The target is an archaeal pyruvate synthase, or possibly one domain of it. The binding site spans two helical stretches, a neighbouring strand and nearby loops, and it mixes hydrophobic side chains with charged ones.

Target sequence: MLLTPTVDIIDIRFHGRAGQGVVTASRLLGEAAILNGKWVHAFPNFGPERMGAPVSAFTRISEEKFTVKTQIENPDVIVIIDPSLVKEEKYYAGLKPGGKIIVNSSVVPEVLLKFTLEYEVWIVDGDKISREYLGRTIANTVMLGSLLKVTNLVEIDDLISVLKDKFSGKIAEKNIKAINAAYEEVKII

Starting nanobody: EVQLVESGGGLVKPGGSLRLSCAASGFDISERYLFWFRQAPGKEREFVSAITRSGIAKYADSVKGRFTISRDNAKNSLYLQMNSLRAEDTAVYYCVTVEFEGIDYEPYWGQGTLVTVSS

The two are predicted to dock like this:
Amino acid sequence: MLLTPTVDIIDIRFHGRAGQGVVTASRLLGEAAILNGKWVHAFPNFGPERMGAPVSAFTRISEEKFTVKTQIENPDVIVIIDPSLVKEEKYYAGLKPGGKIIVNSSVVPEVLLKFTLEYEVWIVDGDKISREYLGRTIANTVMLGSLLKVTNLVEIDDLISVLKDKFSGKIAEKNIKAINAAYEEVKII
Amino acid sequence: EVQLVESGGGLVKPGGSLRLSCAASGFDISERYLFWFRQAPGKEREFVSAITRSGIAKYADSVKGRFTISRDNAKNSLYLQMNSLRAEDTAVYYCVTVEFEGIDYEPYWGQGTLVTVSS
């Protein structure tokens, strides 16, 4: 048997813009999942546009080894890191039935209300949290805190260990506080 | 060529201690997460311990307080100090690394070293 059952595989697709650390968020989640003892595939998905354009990345997490390394066409979870993308329906394409949507937004646009009929839709003001705790508007790591609350893919302590390994001193402490805030503040619509 | 070679396994009485070593070659461990996994007869592989590049350690609940993971980047080696050993610690112990370069987080496993805890 060369393929694992799909019940133990979770595919996450991230959307944002170049310069917002979208690929970094995908890789940080992967590192946390590896510390959690899981199998991981994490990579960018570059569209036809580049430089300041929409960017996607994805992370596949499994309890068992998998050998298929294909583009994620039907994710279980979609994370919108950049608020400007929230209103465009194309960024939600391919989400599996019963899938989950997590968006960085201070408001609930009409498009999200439509999606609540079919999907779990979660919202957090990641830009506000980023400004409060990090002193700048960059929500990539912040959105991981909310993702862990919604999906429970790995323990938040695993992500904290990754952050302490990547960042030193005060930078790590600020990111940890921001992630905890996003974990607590994300809410279902 | 990446190689991981475990040593230090053997027969030990309950309550005893062993120190496992893993010598790495073909790559520099300083940029790697390193792991110990184990597999008891008839059971699936299970996580034992991990250590990050900077030395932050994680342990399975079943071994916390008894096992200590460490790394020596200068010797390109990983260690597991096992104290207060119990019969349920009997297993083949594997050294594991994960590469973070490129798009793949592929683990590489050593061949393992057998630890038997028995009277």

Every structure and outcome here is a computed prediction, and none has been tested experimentally.

At the start, the binder's CDR1 lies against target E31, I34 and L35, while CDR2 reaches target D158 and D165. CDR3 extends along the target strand around H41 and out to K69. Each round mutates the current lead, the best design so far.

## Round 1

The mutations are Y33→H, I56→N and F100→Y. Binder Y33 hydrogen-bonds to target E31 and touches L35, I56 rests on target K164 and D165, and F100 meets target E31 and I34.

What these changes produce is weaker predicted binding, so the starting design stays. The variant has no reliable modelled position, leaving no contacts to explain the loss.

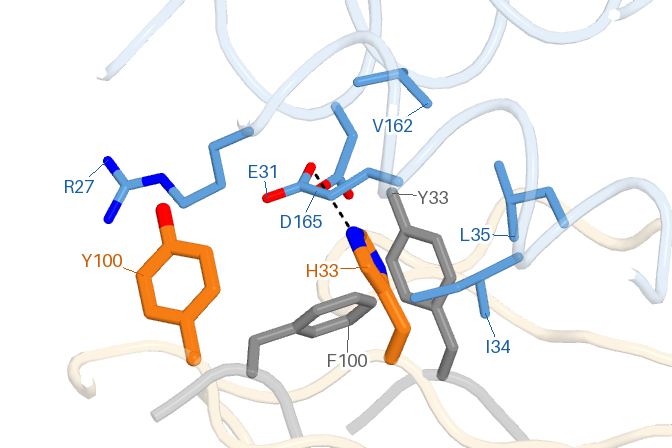
Y33→H and F100→Y near target E31, I34 and L35, with old side chains gray, new ones orange and target residues blue. In every panel, a dashed line is a polar contact in that particular model; the text follows the consensus of the predictions, so the two can differ.

## Round 2

Next come K58→H, F100→Y and I103→Y. Binder K58 forms a salt bridge with target D158 and a hydrogen bond to the L35 backbone. F100 touches target E31 and I34, and I103 touches target F43.

With these mutations, the binder is expected to bind more tightly, and it becomes the current lead. H58 hydrogen-bonds to target D158 and S161. Both tyrosines bond to the target A42 backbone, with Y100 also against target R27 and Y103 against target F43 and P44. The added bonds may help, but no single mutation can be credited.

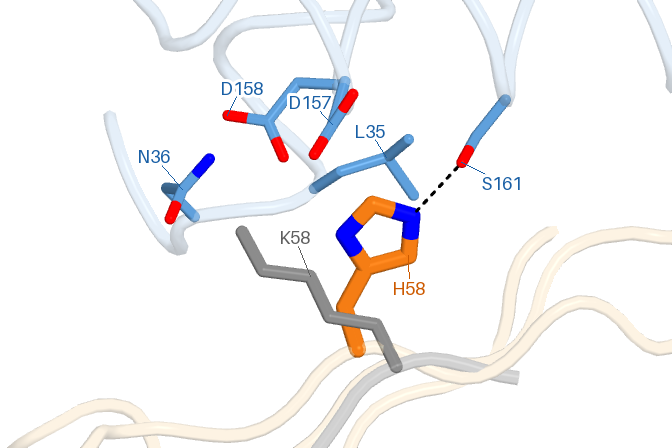
K58→H beside target L35, D158 and S161.

## Round 3

Y100→S and Y105→D replace two CDR3 rings. Y100 contacts target R27 and A42, while Y105 lies on target E31, I34 and V40 and bonds to the R27 and V40 backbones.

Against the current lead, this variant ranks far lower for predicted binding and is dropped. No dependable complex emerges, perhaps because small polar side chains cannot cover the same surface.

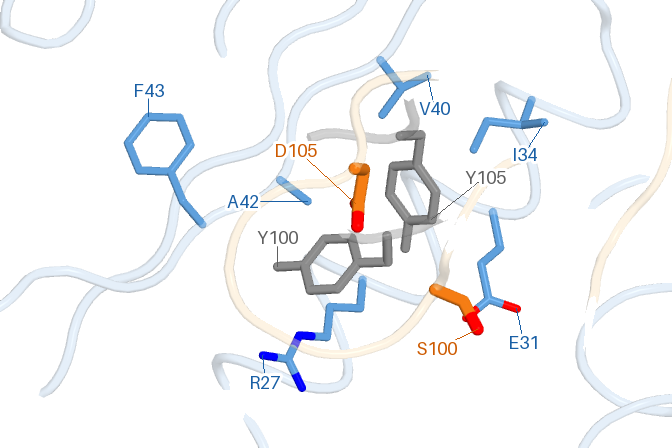
Y105→D and Y100→S among target R27, I34, V40 and A42.

## Round 4

T52→K changes a CDR2 threonine that sits against target L35 and hydrogen-bonds to D165.

Introducing lysine sharply lowers predicted affinity, so T52 stays. The binder can no longer be placed with confidence. Although lysine could in principle pair with an aspartate, it is probably too long for this space.

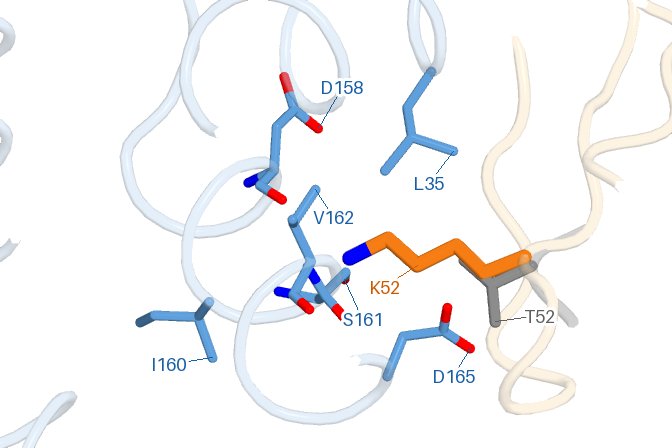
T52→K laid onto the earlier design's pose, near target L35 and D165.

## Round 5

This round combines Y33→R, F35→L and S54→A. Binder Y33 contacts target E31, I34 and L35, binder F35 touches target I34, and S54 hydrogen-bonds to target D165.

The result is much weaker predicted binding, and the lead is unchanged. The binding geometry is uncertain, though removing two rings from the target's hydrophobic patch is a plausible cause.

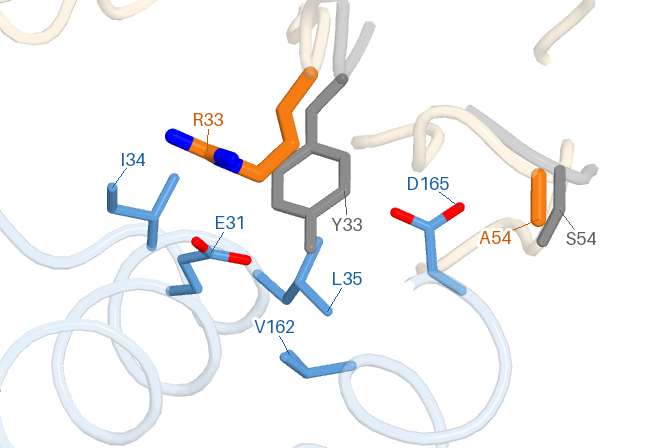
Y33→R and S54→A near target E31, L35 and D165.

## Round 6

Here the mutations are R53→K, G102→V and Y103→F. Binder R53 forms salt bridges with target E31 and D165, G102 has no stable contact, and Y103 meets target A42, F43 and P44.

This binder is expected to bind far less tightly and is set aside. With no trustworthy pose, the cause is unresolved. Valine may restrict a loop shape that glycine allows, or either conservative swap may matter.

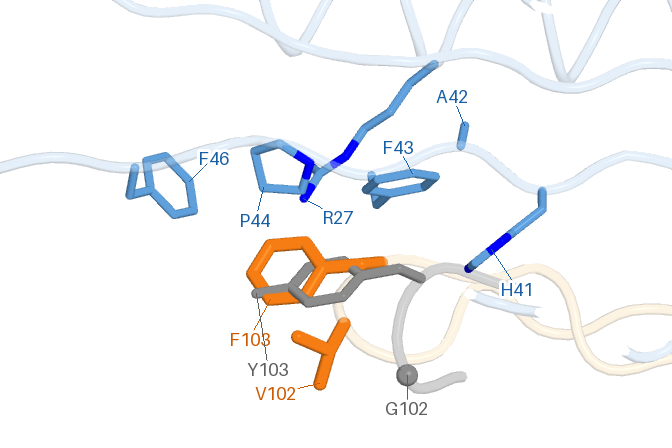
Y103→F and G102→V near target A42, F43 and P44.

## Round 7

S54→A is now tested alone. The serine makes two hydrogen bonds to target D165, one through its backbone.

The variant ranks about level with the current lead for predicted binding, and S54 is retained. Alanine keeps the backbone bond, suggesting that the hydroxyl is dispensable and that round 5's loss involved the other mutations.

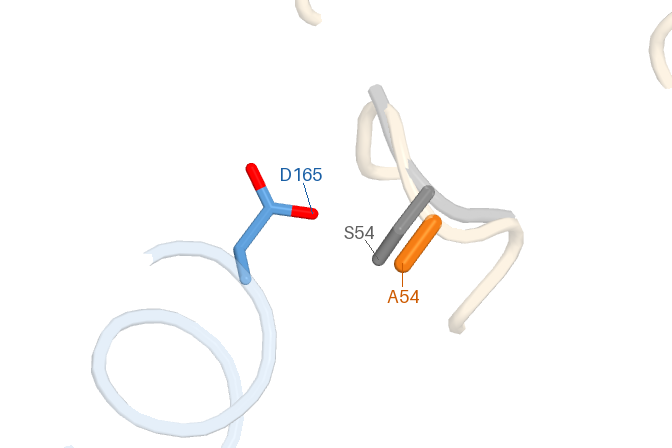
S54→A beside target D165.

## Round 8

Y105→W enlarges the ring lying on target E31, I34 and V40. The tyrosine also bonds to the target backbone at R27 and V40.

Introducing tryptophan raises predicted affinity, and the mutation is carried forward. W105 gives up those bonds but presses against target R27, G30, E31, I34 and V40. Since G30 has no side chain, it probably leaves a hollow that the broader ring fills.

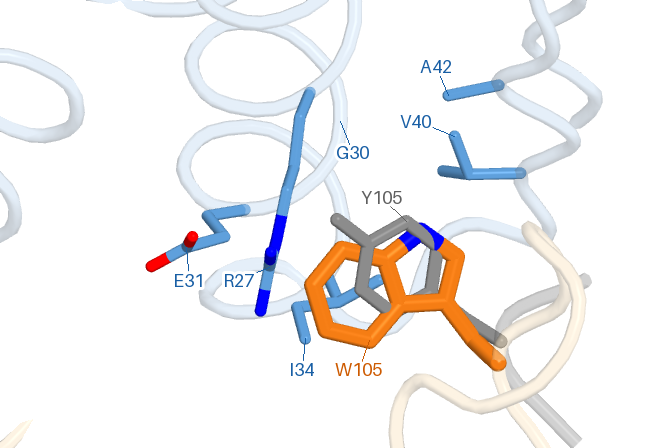
Y105→W among target R27, G30, I34 and V40.

## Round 9

Y33→W is paired with P107→W. Binder Y33 bonds to target E31 and touches I34 and L35, whereas P107 makes no lasting contact.

The pair produces tighter predicted binding and joins the current lead. W33 spans target E31, I34, L35 and V162 and hydrogen-bonds to D165, while W107 covers target I34 and W39. Burying more hydrophobic surface likely helps, though the two contributions cannot be separated.

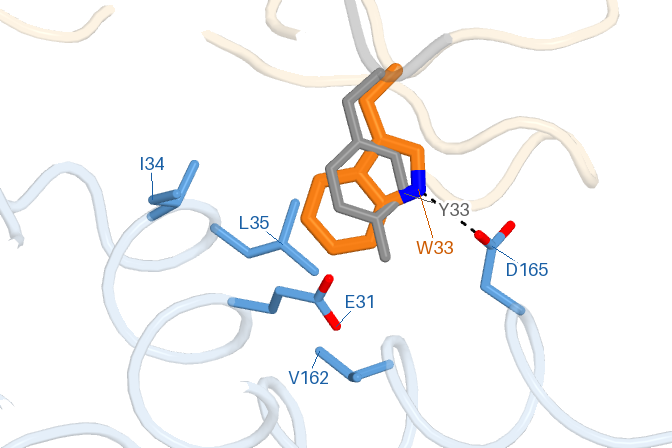
Y33→W among target E31, I34, L35, V162 and D165.

## Round 10

The mutations are T52→Y and W105→D. Binder T52 now touches only target L35, while W105 reaches from the target helix at G30 to the strand at H41.

With both, the binder is expected to bind much less tightly, and neither is kept. No convincing pose is found. Crowding at binder position 52 and a charge replacing the ring at 105 could each contribute.

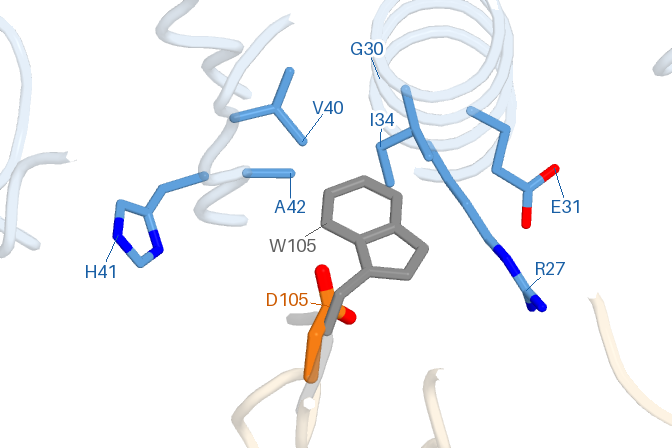
W105→D laid onto the earlier design's pose, near target G30, I34 and V40.

## Round 11

T52→F comes with D104→V. T52 rests on target L35, and D104 has a hydrogen bond to target H41 and a salt bridge with K69.

Compared with the current lead, the variant ranks far lower for predicted binding and is discarded. F52 touches target L35, S161 and D165, but binder W33 no longer lies against D165. V104 keeps only nonpolar contact with target H41. The added bulk apparently cannot repay the lost interactions.

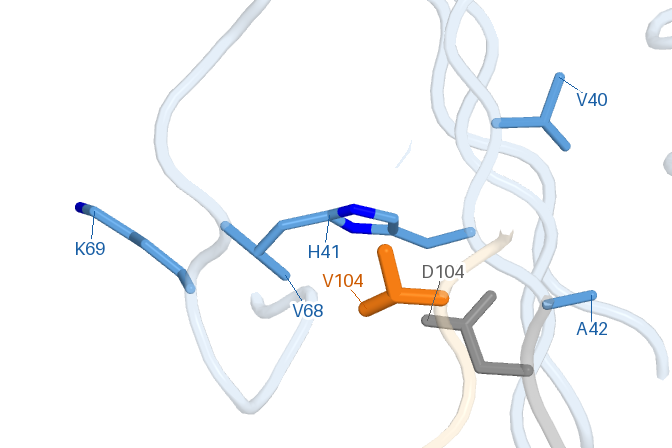
D104→V beside target H41 and K69.

## Round 12

Y103→H and D104→S alter adjacent CDR3 residues. Y103 now lies on target V23, P44 and F46, and D104 engages target H41 and K69.

Introducing them greatly lowers predicted affinity, so the lead stands. H103 touches target F43 and P44, while S104 only hydrogen-bonds to target K69. Reduced hydrophobic coverage and the missing charge pair may both count.

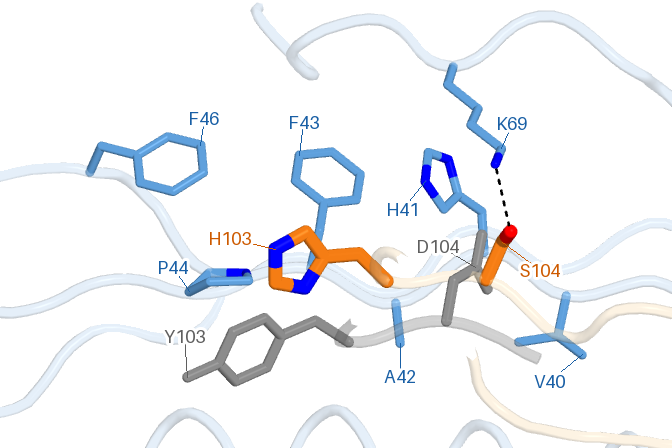
Y103→H and D104→S near target H41, P44, F46 and K69.

## Round 13

S54→A returns, in a lead whose serine only grazes target D165.

It leaves predicted binding essentially unaltered, and serine stays. A54 bonds to target D165 through its backbone, again suggesting that the hydroxyl adds little.

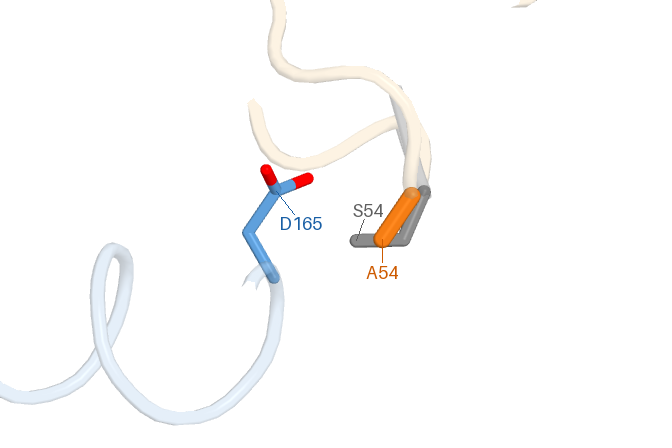
S54→A next to target D165.

## Round 14

D104→T puts a neutral polar residue in place of the aspartate that engages target H41 and K69.

With threonine, the binder is expected to bind less tightly, so D104 remains. T104 scarcely reaches target H41, and binder W105 loses its contact there. This single mutation points to the carboxylate's value.

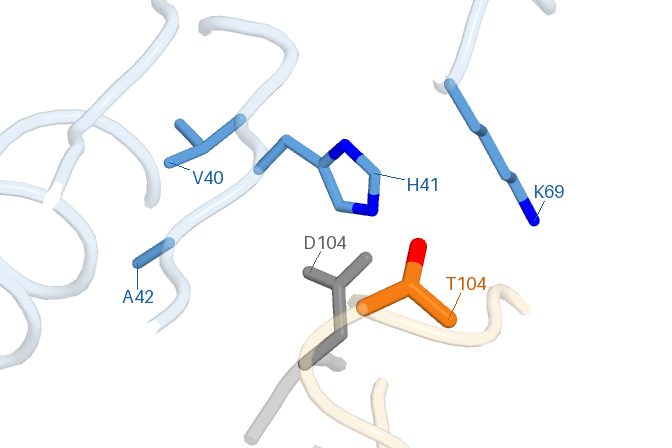
D104→T beside target H41 and K69.

## Round 15

S54→R and H58→R add positive charge to CDR2. S54 just brushes target D165, while H58 touches target L35 and bonds to D158 and S161.

The variant ranks below the current lead for predicted binding and is not adopted. R54 contacts target D165, and R58 forms salt bridges with target E155 and D158 but leaves L35 and S161. The new charge pairs may be worth less than histidine's close fit, although R54 could share the blame.

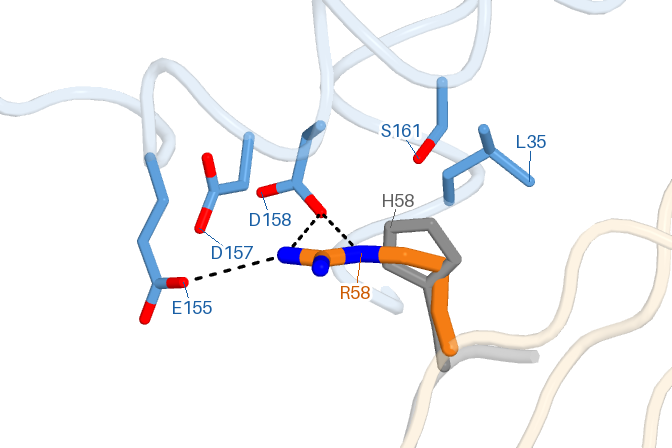
H58→R near target L35, E155, D158 and S161.

## Round 16

D104→Y places a ring where aspartate hydrogen-bonds to target H41 and pairs with K69.

Introducing tyrosine lowers predicted affinity, and the lead is kept. Y104 still touches both target residues but makes neither polar interaction, so contact alone seems insufficient here.

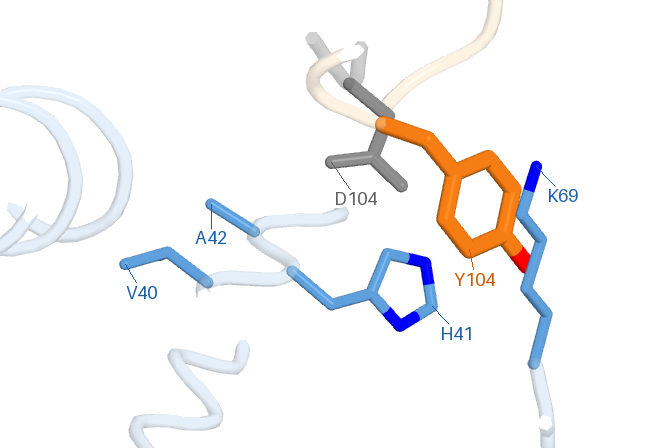
D104→Y beside target H41 and K69.

## Round 17

Y103→L exchanges the ring on target V23, P44 and F46 for a smaller aliphatic side chain.

Leucine produces weaker predicted binding, so Y103 stays. L103 keeps target P44 and F46 but misses V23, and binder D104 and W105 lose some packing too. Tyrosine's reach may help seat the whole loop.

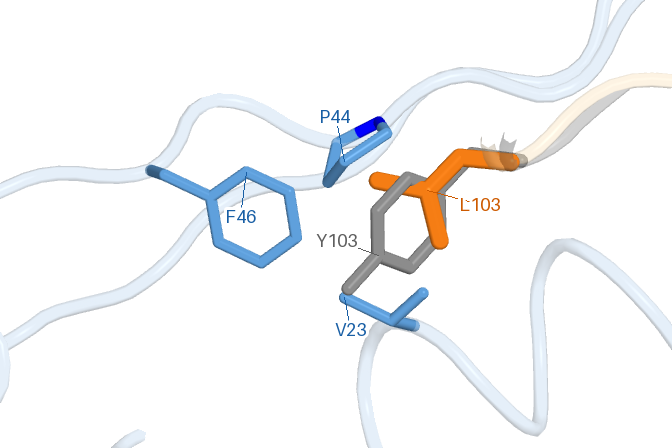
Y103→L among target V23, P44 and F46.

## What this target wants

The best design is the lead from round 9, which is predicted to bind far better than the start. It carries Y33→W, K58→H, F100→Y, I103→Y, Y105→W and P107→W.

Final sequence: EVQLVESGGGLVKPGGSLRLSCAASGFDISERWLFWFRQAPGKEREFVSAITRSGIAHYADSVKGRFTISRDNAKNSLYLQMNSLRAEDTAVYYCVTVEYEGYDWEWYWGQGTLVTVSS

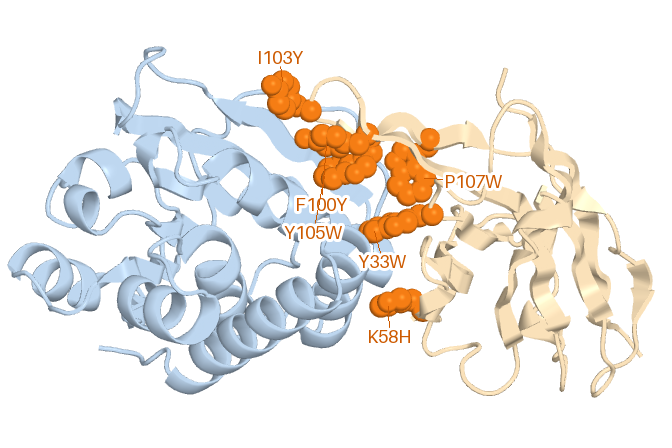
The whole final complex, with the target pale blue, the binder pale orange and side chains that differ from the start as orange spheres.

The predictions favor large aromatic side chains around target I34, with tryptophan at binder positions 33, 105 and 107. The evidence is clearest for W105, which was tested alone. They also favor tyrosine at binder position 103, reaching target V23, P44 and F46, and aspartate at 104, engaging target H41 and K69. Binder H58 and Y100 belong to the favored set, though their individual worth is unknown.

In CDR2, the predictions favor a compact threonine at 52 and accept serine or alanine at 54, while R53 retains a salt bridge to target D165. They argue against bulky residues at binder position 52 and neutral ones at 104. Combined mutations also suggest avoiding aspartate at 105 and paired arginines at 54 and 58, even with acidic target residues nearby.